Mutating an antibody Fv against a DprA winged helix domain-containing protein

The target is a DprA winged helix domain-containing protein from Xanthomonas hortorum pv. pelargonii, possibly just one domain of it.

Target sequence: MTPRKTDLAVTALQSHRSPLTLLQRRALILADGQRDLATLAQLLGGDAATLVQTLCAMGYLQLGEAGAGAGGIVDSPQFNASQN

The site centres on a polar loop and its flanking helices, with a contribution from a segment near the C-terminus.

Starting Fv: VH: EVQLQQSGAEIVRSGASVKLSCAASGFTITEYFIHWVKQRPEQGLEWIGWIVPDDGSTAYAPKFQGKATMTADTSSNTAYLQLSRLTSEDTAVYFCNGSPTEPGSELPEYWGQGTTLTVSS VL: DVLMTQTPLSLPVSLGDQASISCRSSQSLLNPYGDNALEWYLQKPGQSPKLLIYKASTRVSGVPDRFSGSGSGTDFTLKISRVEAEDLGVYYCFQARQLPETFGGGTKLEIK

The two are predicted to dock like this:
Amino acid sequence: MTPRKTDLAVTALQSHRSPLTLLQRRALILADGQRDLATLAQLLGGDAATLVQTLCAMGYLQLGEAGAGAGGIVDSPQFNASQN
Amino acid sequence: EVQLQQSGAEIVRSGASVKLSCAASGFTITEYFIHWVKQRPEQGLEWIGWIVPDDGSTAYAPKFQGKATMTADTSSNTAYLQLSRLTSEDTAVYFCNGSPTEPGSELPEYWGQGTTLTVSS
Amino acid sequence: DVLMTQTPLSLPVSLGDQASISCRSSQSLLNPYGDNALEWYLQKPGQSPKLLIYKASTRVSGVPDRFSGSGSGTDFTLKISRVEAEDLGVYYCFQARQLPETFGGGTKLEIK
């Protein structure tokens, strides 16, 4: 089970007025569909199961079945500004 | 006392680079979005982008991609704006601003005092 | 990009007057959380901008009651019920709904 952030979460990560806590931001940044819960818990420094459950209920995560991700190094995201 | 203290005025030659700093005291930048805003003489405010020092994520306005690089050093509680390939169009006051990341916070936002950058030929 | 259009560009007033500043966005600022991602700033001469209003209508703690924001979607208004000397300066609206975040062109509130 490898959580993946939804489009709603990507939008929330781009807003400085979103309802996300710091821990929720970290979890969503890591949740690319390639990391299982054990990997997420390790990278987040603690409990991931409750956090993932909450983010799923909020519509920010979805669970997928993918091969085990490598985990590990996380590139800091750079969000592209919209072009009209 | 709570503040963002920006580095002093800079006079820099065209074509060079400069790195401006924004040091926080009285709060931790990892709890904030740090925005950078440009204001050319007698002109309005222009959003450059933000960085979230906690996770390193950034957003840039398209006009500043390739021009500006935002970084943060959490150990010194300081955010940085680097501007490259300077031209006269980069002559401006640059402000930093801290906006809390935690939802439901009463906002005081914190603003730096601004750094005047002058690009000379 | 979301274009933010402020009117008027200059607003001469007498102290004690009501002032009204308009901000119109080229796209809706209503976010998925039910809030308008619209902010109002005041920049006094020689100073940094200061946040007055966020979510279109919520005053920052310490901002006087004479400041009020209203509007939704694409049309927003800042009102100052009784202008005082310390209210003079340039007002900017600002949207945080979509990247890039953008400022309006500013409205200078000044004495007649």

All structures and binding outcomes here are computational predictions, not experimental measurements. Numbering is sequential along each chain and follows no antibody scheme. Binder residues carry the prefix VH or VL; all others belong to the target.

At the start, CDR-H2 faces the basic pair R25 and R26, while VH W50 lies against Q14 and F79. CDR-H3 runs along P19 to L22. In the target loop, H16 meets VH F33, VH H35 and VL E101, and R17 forms salt bridges with VH E109 and VL E39. Each step mutates the running best, initially the starting Fv, and is compared with it.

1. VH S57F, in CDR-H2, ranks far lower and is dropped. The serine hydrogen-bonds to R25 and fits against P77 and F79, whereas the mutant cannot be placed reliably on the target. Phenylalanine has no hydroxyl and is probably too bulky for this spot.

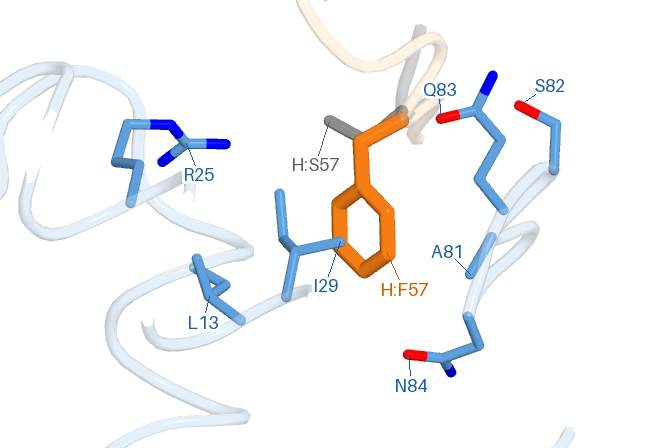
VH S57F, with the old side chain gray, the new one orange, and target residues including R25 and I29 blue. These views use one predicted model apiece and draw its polar contacts as dashes; the discussion ignores those that don't recur across predictions.

2. VL R97L, in CDR-L3, leaves predicted binding about the same and is not kept. The arginine only grazes T11, and leucine finds no lasting partner, suggesting a peripheral position. A new hydrogen bond elsewhere, from VH Q65 to Q78, brings no evident benefit.

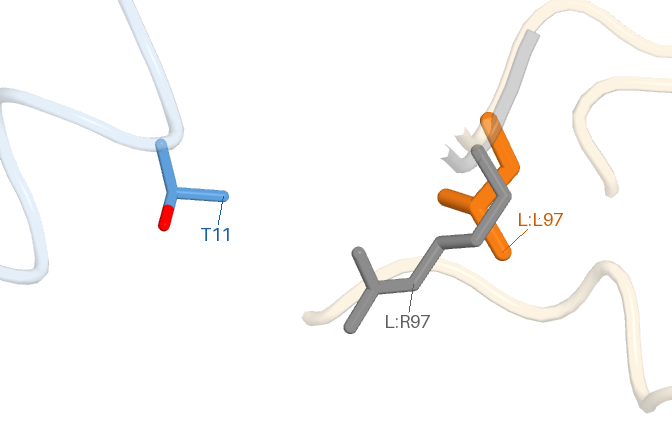
VL R97L with target T11.

3. With VL R97Q and VL E101P together in CDR-L3, the Fv is predicted to bind much more weakly, and neither is retained. No dependable binding mode emerges. Proline cannot reproduce the glutamate's hydrogen bond to H16 and may distort the loop. That seems more serious than losing the arginine's brush with T11, but this step does not separate the mutations.

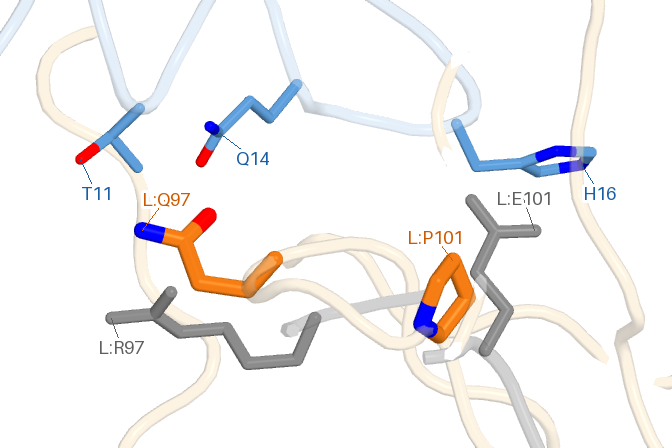
VL R97Q and VL E101P with target T11, Q14 and H16.

4. VL R97D ranks about level, so the starting Fv remains the running best. Like leucine, aspartate gives up the faint contact with T11 and makes no steady replacement. Since even charge reversal is tolerated, this side chain appears to contribute little.

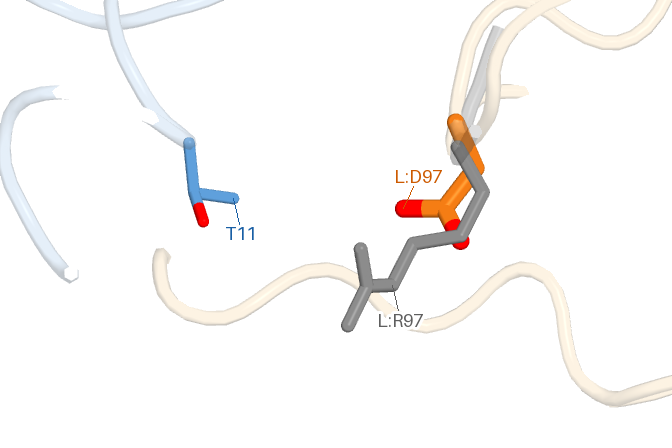
VL R97D with target T11.

5. VH V52N, in CDR-H2, ranks lower and is set aside. Valine lightly touches R25, and asparagine skims both R25 and L22. The larger changes lie elsewhere: R25 loses its salt bridge with VH D55 and its hydrogen bond with VH S57, and VH P103 leaves T21. A polar amide here may unsettle the arrangement that holds the arginine.

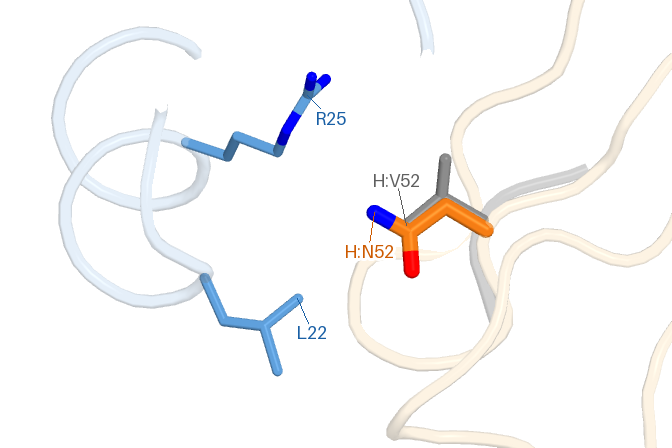
VH V52N with target L22 and R25.

6. Much weaker binding is predicted for VH W50S, in CDR-H2, which is discarded. The indole offers a broad surface to Q14 and F79, and without it the complex has no well-defined geometry. Serine presumably leaves a gap too large to fill.

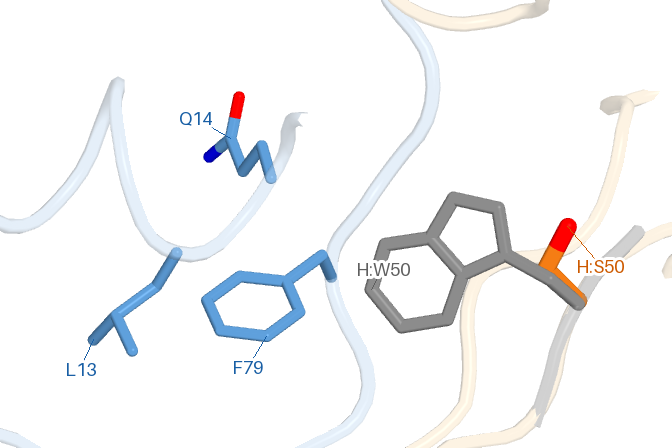
VH W50S laid onto the earlier design's pose, with target L13, Q14 and F79.

7. VH T101V, in CDR-H3, is predicted to bind more tightly and becomes the running best. Threonine rests on L22, whereas valine, with a methyl in place of the hydroxyl, lightly touches H16, R17, S18 and L20. R17 gains hydrogen bonds with VH S99 and the backbone of VH P100, and VH D54 settles against R26, although VH E102 and VH P103 lose packing along P19 to T21. The benefit may come from reseating CDR-H3 more than from the valine's own contacts.

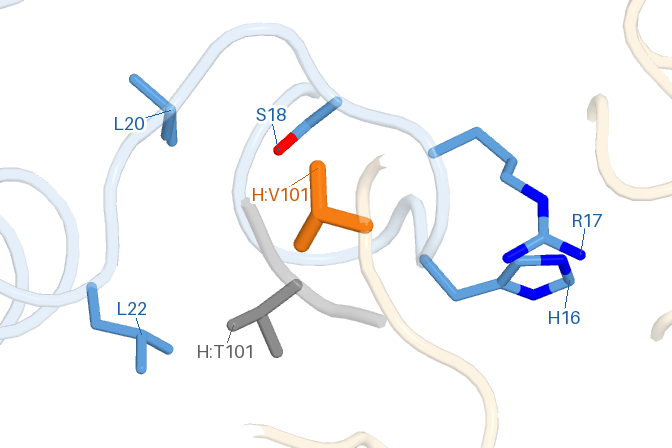
VH T101V with target H16, R17, S18, L20 and L22.

8. VL E101R ranks far below the new running best and is dropped. The glutamate hydrogen-bonds to H16, while the mutant yields no trustworthy complex. A long, positive side chain is plausibly hard to accommodate beside a target loop that already carries R17.

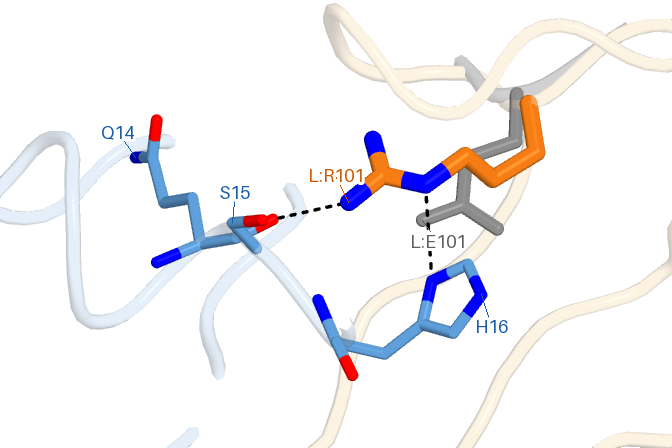
VL E101R with target Q14, S15 and H16.

9. VH G56L, in CDR-H2, makes no appreciable difference to the ranking and is not adopted. Neither glycine nor leucine engages the target consistently, so the added hydrophobic surface apparently goes unused.

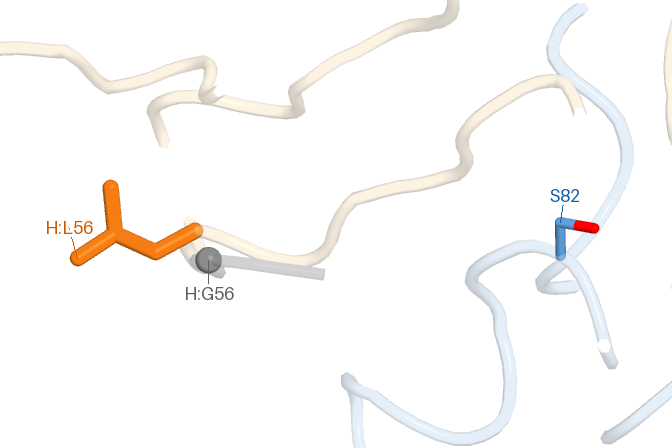
VH G56L with target S82.

10. VH S57H is predicted to bind far more weakly and is rejected. The serine's hydrogen bond to R25 gives way to a model with no settled orientation. Histidine can form hydrogen bonds yet fares as phenylalanine does, which points to size as the likely limit.

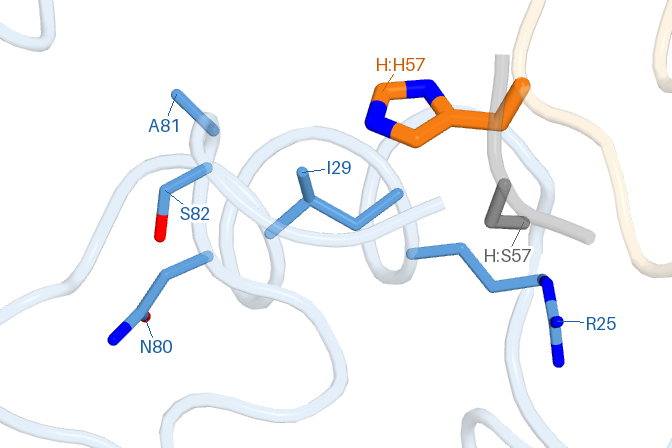
VH S57H with target R25, I29 and N80 to S82.

11. VH S99Y, in CDR-H3, ranks lower, and the running best stands. Tyrosine preserves the hydrogen bond to R17 and adds packing against H16 and R17, while its loop neighbours gain contacts with T21 and L22. However, the VH P100 backbone releases R17, VH F33 leaves S15, and VH D54 no longer packs against R26. Making room for the ring may cost more than its contacts return.

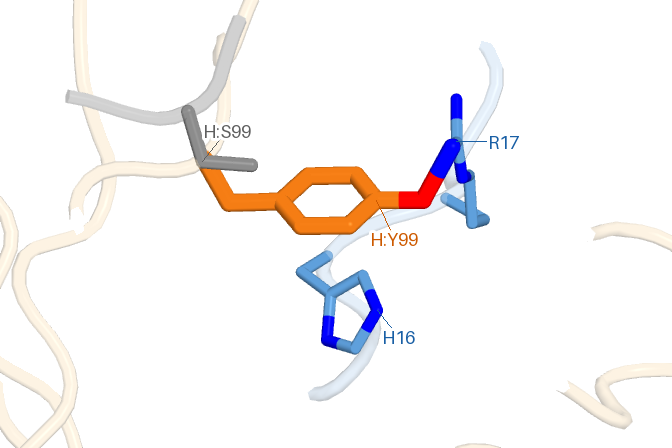
VH S99Y with target H16 and R17.

12. With VH A59T, in CDR-H2, predicted binding weakens, so the alanine stays. It sits against F79, a contact that threonine fails to hold. The Fv shifts: VH W50 trades Q14 for S15 and H16, and VH F33 trades S15 for L22. The branched side chain may be too large for the original fit.

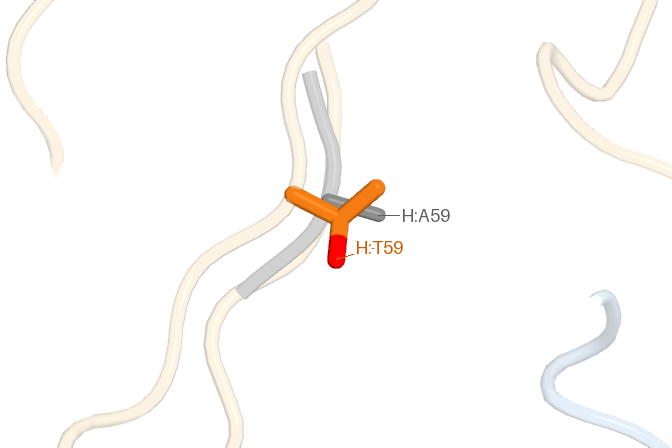
VH A59T, with the old binder laid onto the new pose and no target residue near enough to draw.

13. VH H35S, in CDR-H1, ranks about the same and is not carried forward. Serine loses the histidine's packing against H16, and the binder repositions. CDR-H3 gains contacts with T21 and L22 while surrendering some with R17, and these changes may roughly cancel.

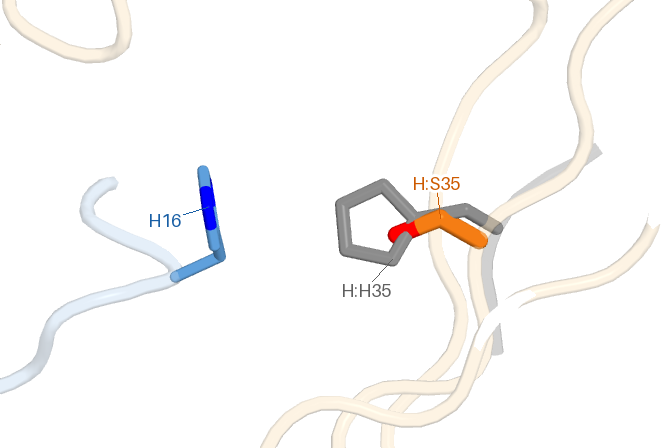
VH H35S with target H16.

14. VL E101N ranks higher and joins VH T101V in the running best. Asparagine gives up the glutamate's hydrogen bond to H16 and has no stable target contact of its own. In the shifted complex, H16 hydrogen-bonds to VH H35 and VH S99, and VH V101 rests on L22, while R17 loses its bonds to VH S99 and VH P100. A short, neutral amide seems to let H16 find new partners, without arginine's bulk or proline's backbone constraint.

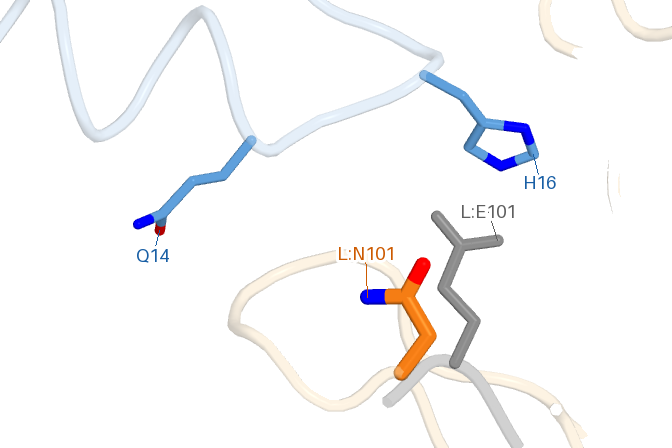
VL E101N with target Q14 and H16.

15. Combining VH F33M in CDR-H1 with VH P103A in CDR-H3 leaves the rank essentially unchanged, and neither is kept. Methionine retains the ring's contacts with S15 and H16 but not R25. Alanine exchanges the proline's packing along P19 to T21 for R17 and S18, including a main-chain hydrogen bond with S18. R17 gains a backbone bond with VH P100 but loses its salt bridge to VH E109. Either mutation could be masking an effect of the other.

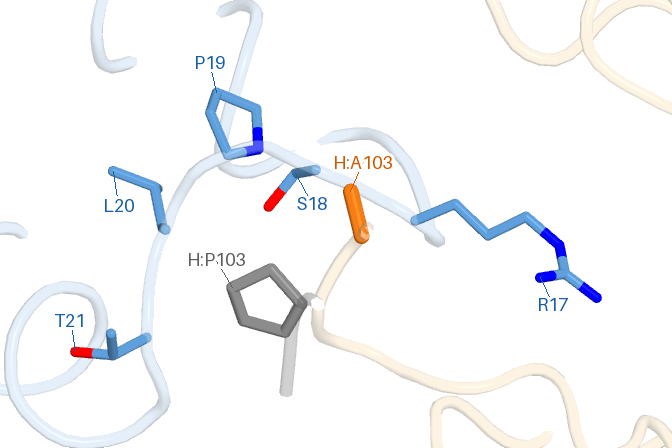
VH P103A with target R17 to T21.

16. VH V101S is predicted to bind more weakly, so valine remains. Both side chains lie against L22, and the mutant even adds a hydrogen bond from the VL A96 backbone to S15, so the contacts do not explain the result. Valine's advantage over both threonine and serine suggests a preference for nonpolar character.

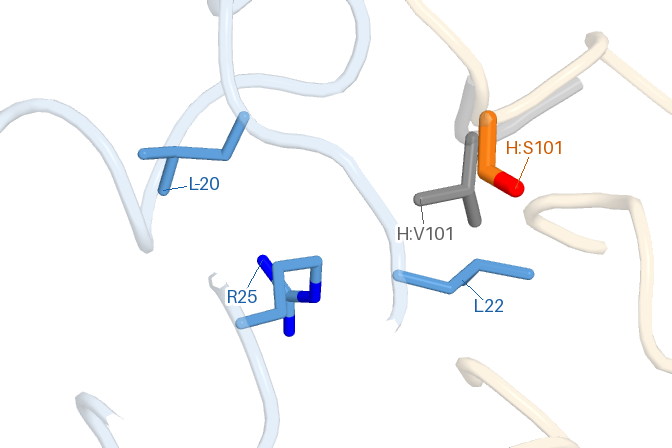
VH V101S with target L20, L22 and R25.

17. VH P103G in CDR-H3 and VL Y33F in CDR-L1 together rank higher, and both enter the running best. Glycine replaces the proline's packing with a main-chain hydrogen bond to S18, and VH P100 pairs with the backbone of R17. Lacking the tyrosine hydroxyl, VL F33 keeps A12 and P19, leaves S18, and reaches L8, T11 and Y60. H16 loses its bond to VH S99. A more flexible CDR-H3 and a ring better suited to a largely nonpolar patch could each help, but their shares cannot be separated.

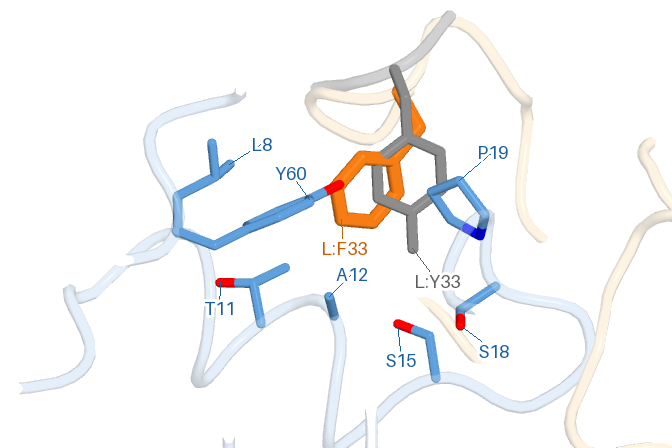
VL Y33F with target residues including L8, T11, A12, P19 and Y60.

18. VH D55W, in CDR-H2, ranks far lower and is discarded. Tryptophan still touches I29 and makes a backbone hydrogen bond to S76, but the aspartate's salt bridge with R25 is gone. R25 also loses VH V52 and VH S57 as partners. New contacts elsewhere, including some with F79, apparently cannot replace this charge pairing.

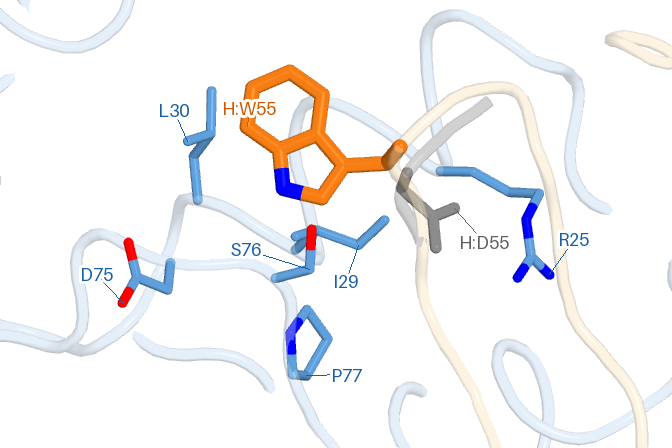
VH D55W with target residues including R25, I29 and S76.

The best design overall comes from step 17 and carries VH T101V, VH P103G, VL Y33F and VL E101N. It is predicted to bind far more tightly than the starting Fv, and its interface is modelled with confidence.

Final Fv: VH: EVQLQQSGAEIVRSGASVKLSCAASGFTITEYFIHWVKQRPEQGLEWIGWIVPDDGSTAYAPKFQGKATMTADTSSNTAYLQLSRLTSEDTAVYFCNGSPVEGGSELPEYWGQGTTLTVSS VL: DVLMTQTPLSLPVSLGDQASISCRSSQSLLNPFGDNALEWYLQKPGQSPKLLIYKASTRVSGVPDRFSGSGSGTDFTLKISRVEAEDLGVYYCFQARQLPNTFGGGTKLEIK

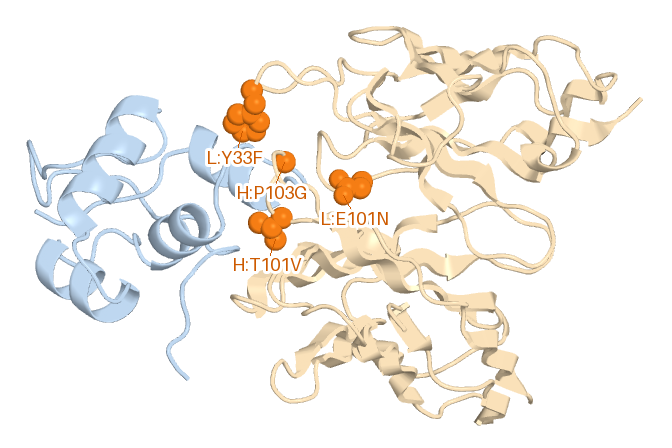
The whole final complex, with the target pale blue, the binder pale orange, and side chains that differ from the start as orange spheres.

Against this target, the predictions favor a CDR-H2 fitted closely around R25: an acid at VH 55, a small hydroxyl at VH 57 and a compact nonpolar side chain at VH 52, with VH D54 pairing with R26 alongside. They also favor a large aromatic at VH 50, against Q14 and F79, and a small residue at VH 59.

Along the target loop, the preferred design has valine at VH 101 beside L22 and a short, neutral amide at VL 101, leaving H16 to hydrogen-bond with VH H35 and VL E39. Glycine at VH 103 and phenylalanine at VL 33 are favored as a pair, with CDR-H3 bonding to the backbone of R17 and S18 and the ring covering the patch around A12 and P19.

The predictions argue against rings at VH 55, VH 57 or VH 99, polar replacements for the valines at VH 52 and VH 101, shrinking VH W50, and arginine or probably proline at VL 101. The substitutions tried at VH 56 and VL 97 offer little on their own.